The target is a bacterial cytoplasmic protein, or possibly one domain of it, with this sequence: MSYEENESRPPLEIPKEALSEEALRGIIENFIQREGTDYGREEVALETKFNQIKKQIDKGDVKIVFDPNTETVGLMNTRDWQKLQKS

Its site combined an N-terminal loop around R9, L12 and I14, helical residues from A18 to N30, and strand residues F66, E71 and V73.

The binder, a nanobody numbered sequentially along its chain, started as: EVQLVESGGGVVQPGRSLRLSCAASGFTFPVLMMSWVRQAPGKGLEWIGDIYINGNTYYNPSLKSLVTISRDDSTNTLYLQMNSLRAEDTAIYYCAKIVLGGGGAFRLWGKGTLVTVSS

Structure prediction before any mutation:
């Protein structure tokens, strides 16, 4: 059975307006924590990194994306999101 | 405290059509995607299709001509229409909901409804 026959599940952009503030904060914090070691040891405060990412999302420079194949939510810059949709 | 309840299963003759329902209650936003999945006796889970929060639907290519997924937003109910049923469609049919929690997306399952296709 070919896996290509079952790969018809495109990623979904989640508009930030569909998320509660708690859910949005959790997504951003999880992203920062997955980058983990450097953030935990840098001078830059975690809250500063959070605010920078939040601002990028508000400006539309970063997209919130759900991948149904892995069932994960993540962040992607808009340029990379657009490239993903062309492939 | 999200509850998913499937209904509409039972014994059905080959060649007939059947519509399954999945009622969802006790949940809040965000719901990202709802899905139907089935498991035939002695087999693994087989994905049937998805309906995304934006209303778009996507189907397992091997089942695409036989099934239709729809949603009624006024009753918050998910449907699976199945046509030209055959014995190989005998399975437990589950609805699933992908919701967003604080740590990421989670899949919540219904209890399933049994469909038996038998003459």
């Amino acid at each position: 059975m070919s896996y290509e026959e079952n790969e018809s599940r495109p990623p979904l952009e989640i508009p930030k307006e569909a998320l509660s503030e708690e859910a949005l904060r959790g997504i951003i914090e999880n992203f920062i924590q997955r980058e983990g070691t450097d953030y935990g040891r840098e001078e830059v405060a975690l809250e500063t990194k959070f605010n920078q990412i939040k601002k990028q999302i508000d400006k539309g420079d970063v997209k919130i994306v759900f991948d149904p194949n892995t069932e994960t939510v993540g962040l992607m810059n808009t340029r990379d999101w657009q490239k993903l949709q062309k492939s | 405290e999200v509850q998913l309840v499937e209904s509409g299963g039972g014994v059905v003759q080959p060649g007939r059509s059947l519509r399954l329902s999945c009622a969802a209650s006790g949940f809040t936003f965000p719901v990202l995607m709802m899905s139907w999945v089935r498991q035939a006796p002695g087999k693994g889970l087989e994905w049937i299709g998805d309906i995304y929060i934006n209303g778009n639907t996507y189907y397992n290519p091997s089942l695409k001509s036989l099934v239709t997924i729809s949603r009624d937003d006024s009753t918050n109910t998910l449907y699976l229409q199945m046509n030209s049923l055959r014995a190989e469609d005998t399975a437990i049919y589950y609805c699933a909901k992908i919701v967003l929690g604080g740590g990421g997306a989670f899949r919540l399952w219904g209890k399933g409804t049994l469909v038996t296709v038998s003459s």

All structures and outcomes here were computed, not measured. Each candidate was made from, and compared with, the best design so far, called the reference.

The F29Y and I98V candidate's predicted grip on the target was about the same as before. In CDR1, F29 had only grazed target A18, and tyrosine found no steady contact. In CDR3, the smaller valine kept isoleucine's packing against target F66 and E71, so little was apparently gained or lost. Neither mutation was kept.

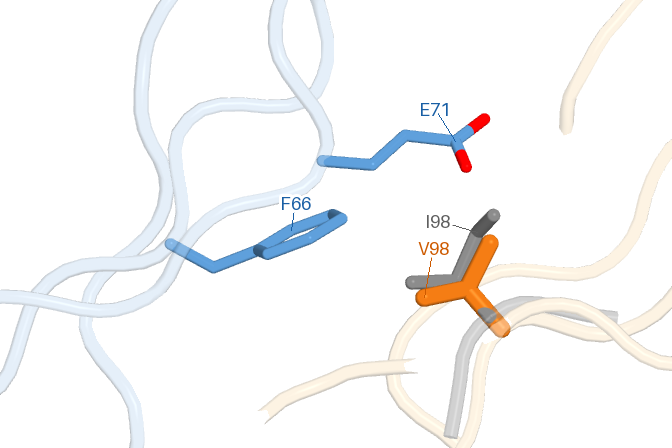
I98V beside target F66 and E71, with the old side chain gray, the new one orange and target residues blue. The close-ups each come from a single predicted structure, whose polar contacts are dashed; the text counts only contacts that most of the models share.

With F29V and A105F, predicted binding went down, and the binder could not be placed reliably. A105 in CDR3 had rested against target F66, where a phenyl ring may have been too bulky, though the mutation at F29 could also have contributed. The starting design remained the reference.

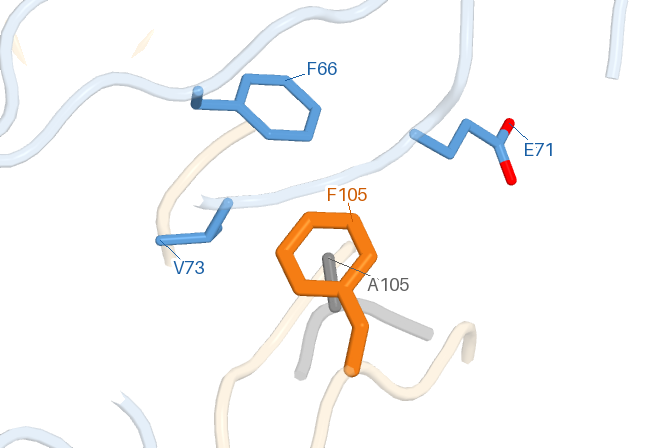
A105F with target F66, E71 and V73.

The computed verdict on G102K and R107K was destabilizing for binding. In CDR3, G102 had brushed target G26, while R107 had formed a salt bridge with target E71 near the like-charged target R9. No dependable pose emerged. Lysine keeps arginine's charge but not its broad hydrogen-bonding group, and replacing glycine restricts a loop, so either mutation might have been responsible.

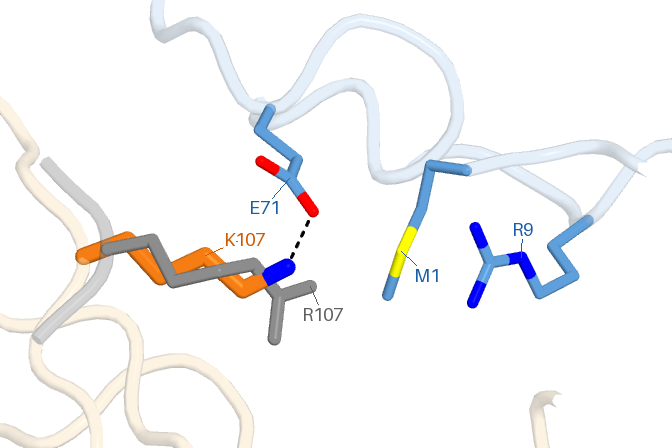
R107K with target M1, R9 and E71.

M33K was expected to raise affinity. This CDR1 methionine had lain against target F66 and P68; lysine instead formed a salt bridge with target E71, despite sitting near the positive target R9. The pose shifted: binder Y52 gained a hydrogen bond to target R9 and packing against R9 and F66, while binder W47 and Y58 lost their packing against target R9 and P10, respectively. The new charge pair and the repositioning probably both helped. This candidate became the reference.

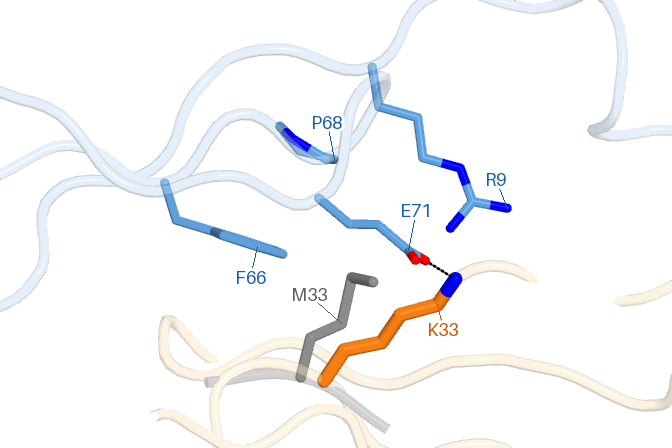
M33K with target R9, F66, P68 and E71.

V31P made the modelled hold far looser. V31 in CDR1 had no steady target contact, so lost contacts did not explain why the pose became uncertain. Proline removes a backbone NH and constrains the chain, which may have disturbed neighboring binder residues L32 and K33.

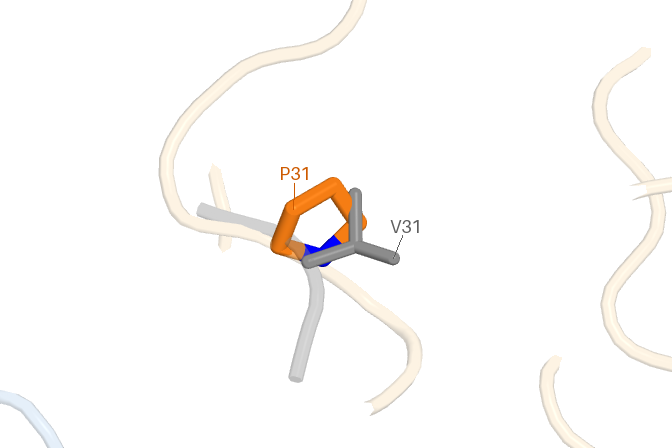
V31P, overlaid on the reference pose, with no target residue near enough to draw.

The predicted grip of the D50T and I98F candidate was far looser, with no settled placement. Threonine could not preserve the salt bridge from D50 in CDR2 to target R9, and phenylalanine may have crowded target F66. The two effects were not separated.

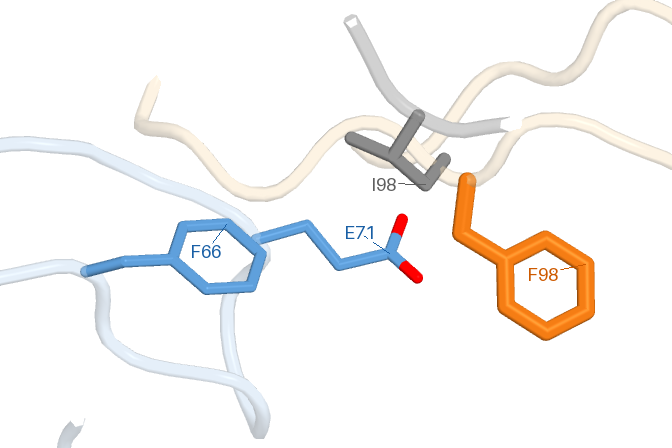
I98F, overlaid on the reference pose, with target F66 and E71.

When Y52D and R107E were made, predicted binding fell sharply and no reliable pose remained. Y52 in CDR2 had hydrogen-bonded to target R9 and nestled among target R9, L12, F66 and P68, a surface too broad for aspartate to cover. R107E put a negative charge in place of a salt-bridge partner of target E71. Either could have accounted for the drop.

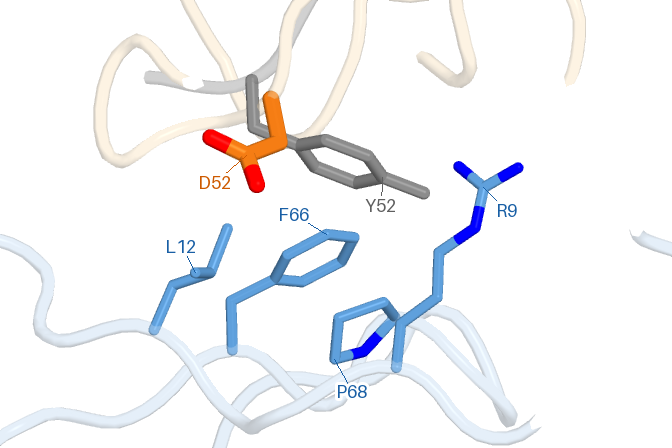
Y52D, overlaid on the reference pose, with target R9, L12, F66 and P68.

Y58F was predicted to be strongly destabilizing for binding. Y58 in CDR2 had leaned against target R9, and removing just its hydroxyl left the binder without a trustworthy placement. Phenylalanine keeps the ring, so that packing contact did not explain the loss.

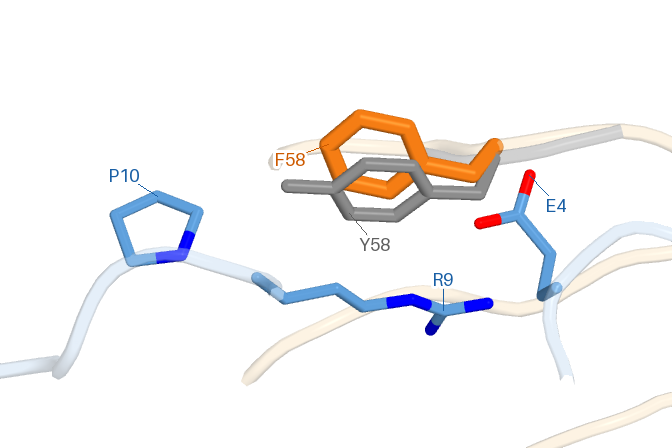
Y58F, overlaid on the reference pose, with target E4, R9 and P10.

K33R and N54F were expected to lower affinity greatly. K33 had paired with target E71, and N54 in CDR2 had touched target L12; afterward the pose was uncertain. Arginine preserved the charge, so the size or shape of either new side chain was a likelier cause.

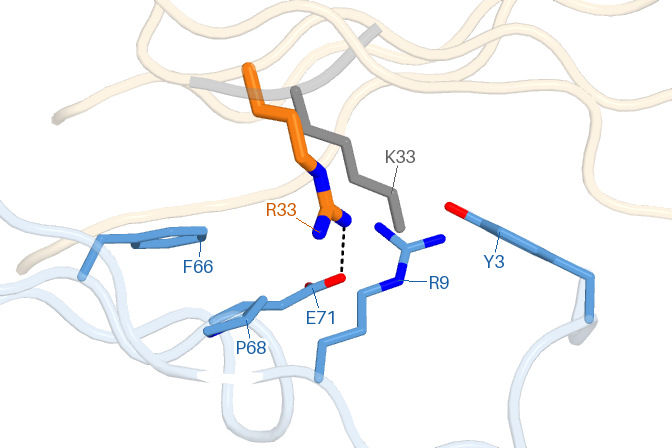
K33R with target Y3, R9, F66, P68 and E71.

P30L and N56T tightened the predicted hold. In CDR1, proline's contact with target L19 gave way to leucine against target A18. In CDR2, N56 had skimmed target L12, and threonine made no steady contact. A flexible nonpolar side chain may have suited this helical patch, though neither mutation was tested alone. Both entered the reference.

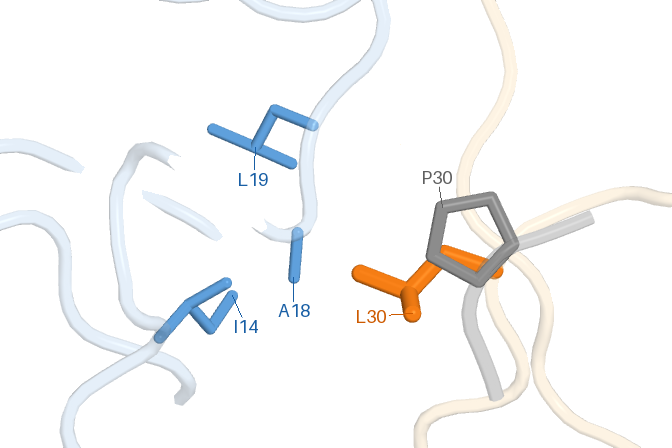
P30L with target I14, A18 and L19.

The L32S and Y58D candidate's modelled grip was far looser, and its placement unresolved. L32 had spanned target I14 and F66, a hydrophobic pair poorly suited to small, polar serine. Aspartate removed the ring that had met target R9. Position 58 had already proved sensitive, so serine's share of the loss was unclear.

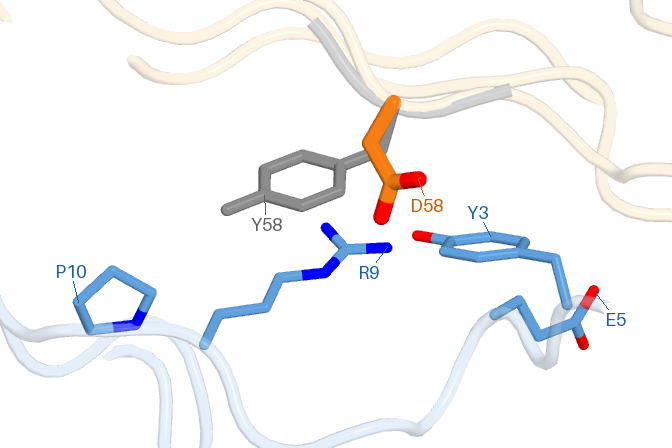
Y58D, overlaid on the reference pose, with target Y3, E5, R9 and P10.

With N54V and Y58F, predicted binding dropped steeply. The original residues had contacted target L12 and R9, respectively, and the candidate had no dependable pose. Y58F alone had produced a similar drop, so this said little about valine at position 54.

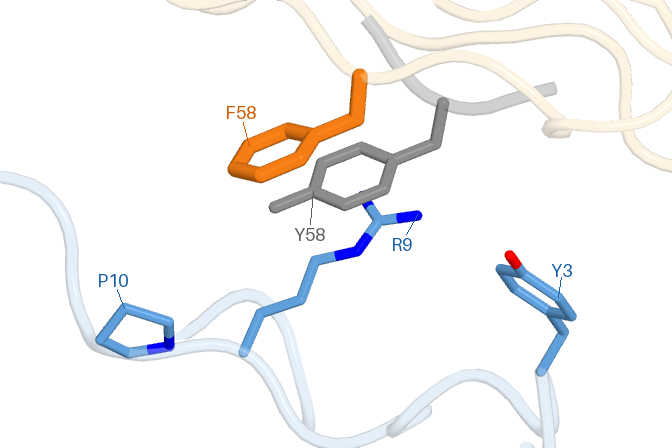
Y58F with target Y3, R9 and P10.

The computed verdict on G102L was roughly neutral for binding. Glycine had lightly touched target E22, A23 and G26. Leucine settled against E22, but binder L100 lost its contact with target L19, perhaps cancelling any gain. The reference kept its glycine.

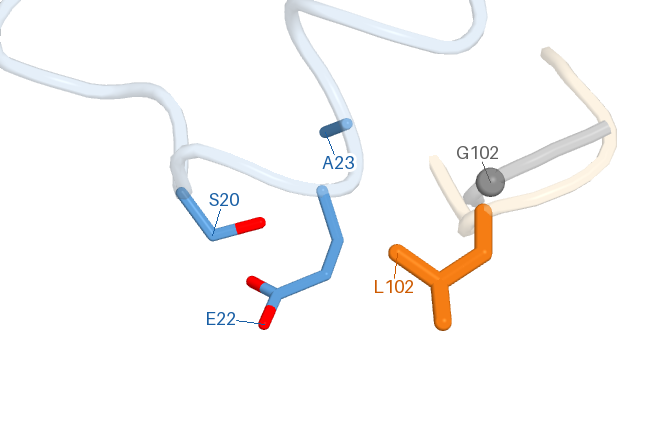
G102L with target S20, E22 and A23.

V31P and I53L were expected to reduce affinity severely. V31 had lacked a steady partner and I53 in CDR2 had only grazed target L12, yet the binder could no longer be placed with confidence. Given its earlier result alone, proline was the likely cause.

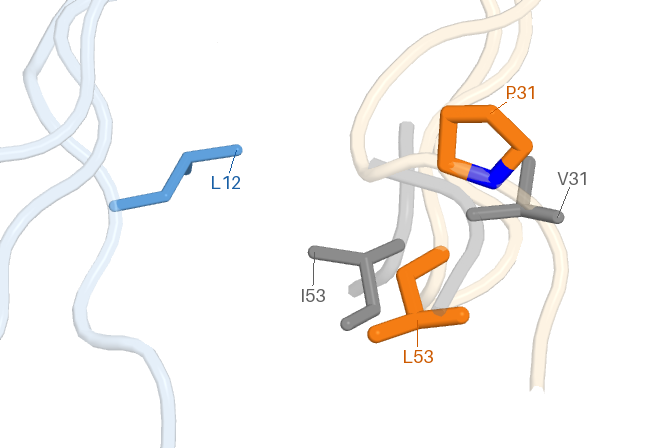
I53L and V31P, overlaid on the reference pose, with target L12.

I53L and G101I made the predicted hold tighter. Leucine, which branches farther from the backbone than isoleucine, exchanged a glancing contact with target L12 for packing against the hydrophobic target I14. In CDR3, G101 had brushed target A23, while isoleucine had no steady partner. The contacts pointed toward L53, but an effect of I101 on loop shape could not be excluded. Both were carried forward.

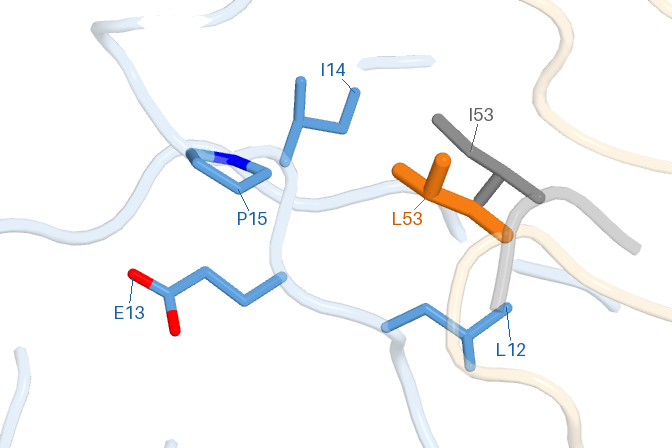
I53L with target L12, E13, I14 and P15.

The L100I and A105Y candidate's predicted grip was looser. In CDR3, L100 had reached target I27 and V73, whereas isoleucine met target L19. A105 had lightly touched target F66, E71 and V73, and tyrosine lay against target T72 and V73. The added ring may have displaced the loop, or failed to make up for the lost leucine contacts.

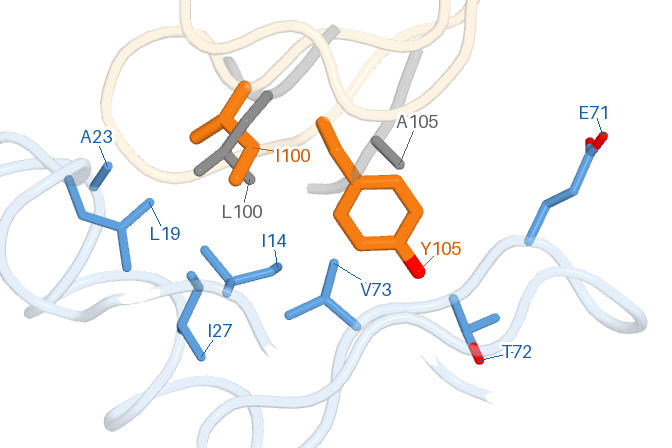
L100I and A105Y with target I14, L19, A23, I27, E71, T72 and V73.

With D50N and Y58E, predicted binding went down. Neutral N50 lost the salt bridge to target R9. E58 formed its own with R9 and still packed against it, but lay near the like-charged target E7. Binder K33 also gained contact with target F66. Relocating the negative charge apparently did not replace what D50 and Y58 had provided together, and the reference was unchanged.

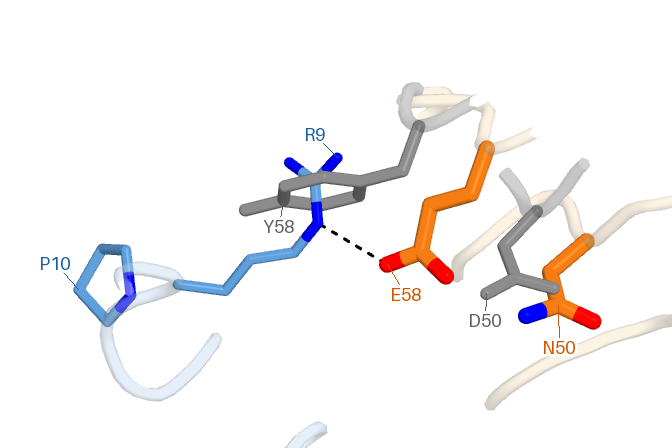
Y58E and D50N with target R9 and P10.

The best design carried P30L, M33K, I53L, N56T and G101I. It was predicted to bind far better than the start, with a confidently modelled interface, and its sequence was: EVQLVESGGGVVQPGRSLRLSCAASGFTFLVLKMSWVRQAPGKGLEWIGDIYLNGTTYYNPSLKSLVTISRDDSTNTLYLQMNSLRAEDTAIYYCAKIVLIGGGAFRLWGKGTLVTVSS

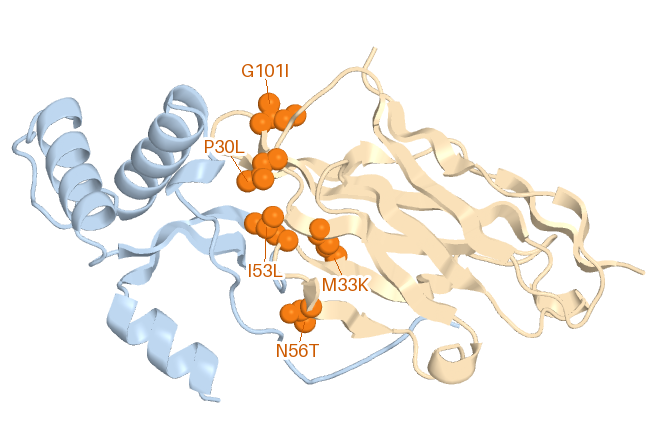
The final complex, with the target pale blue, the binder pale orange and side chains that differ from the start as orange spheres.

The predictions favored complementary charges around a hydrophobic patch. Binder K33 and R107 paired with target E71, while the acidic D50 and tyrosines Y52 and Y58 surrounded target R9. M33K was the only gain traced to a single mutation.

Aliphatic side chains suited much of the rest: binder L30 on target A18, L32 on target I14 and F66, L53 on target I14, I98 on target F66, and L100 on target I27 and V73. Framework W47 met target Y3, and the binder's G103 backbone hydrogen-bonded to target N30.

The predictions most clearly disfavored proline at binder position 31 and phenylalanine at 58. On the weaker evidence of paired mutations, they also argued against removing the charge at 50, putting acids at 52, 58 or 107, shrinking L32 to serine, and introducing aromatic bulk at 54, 98 or 105.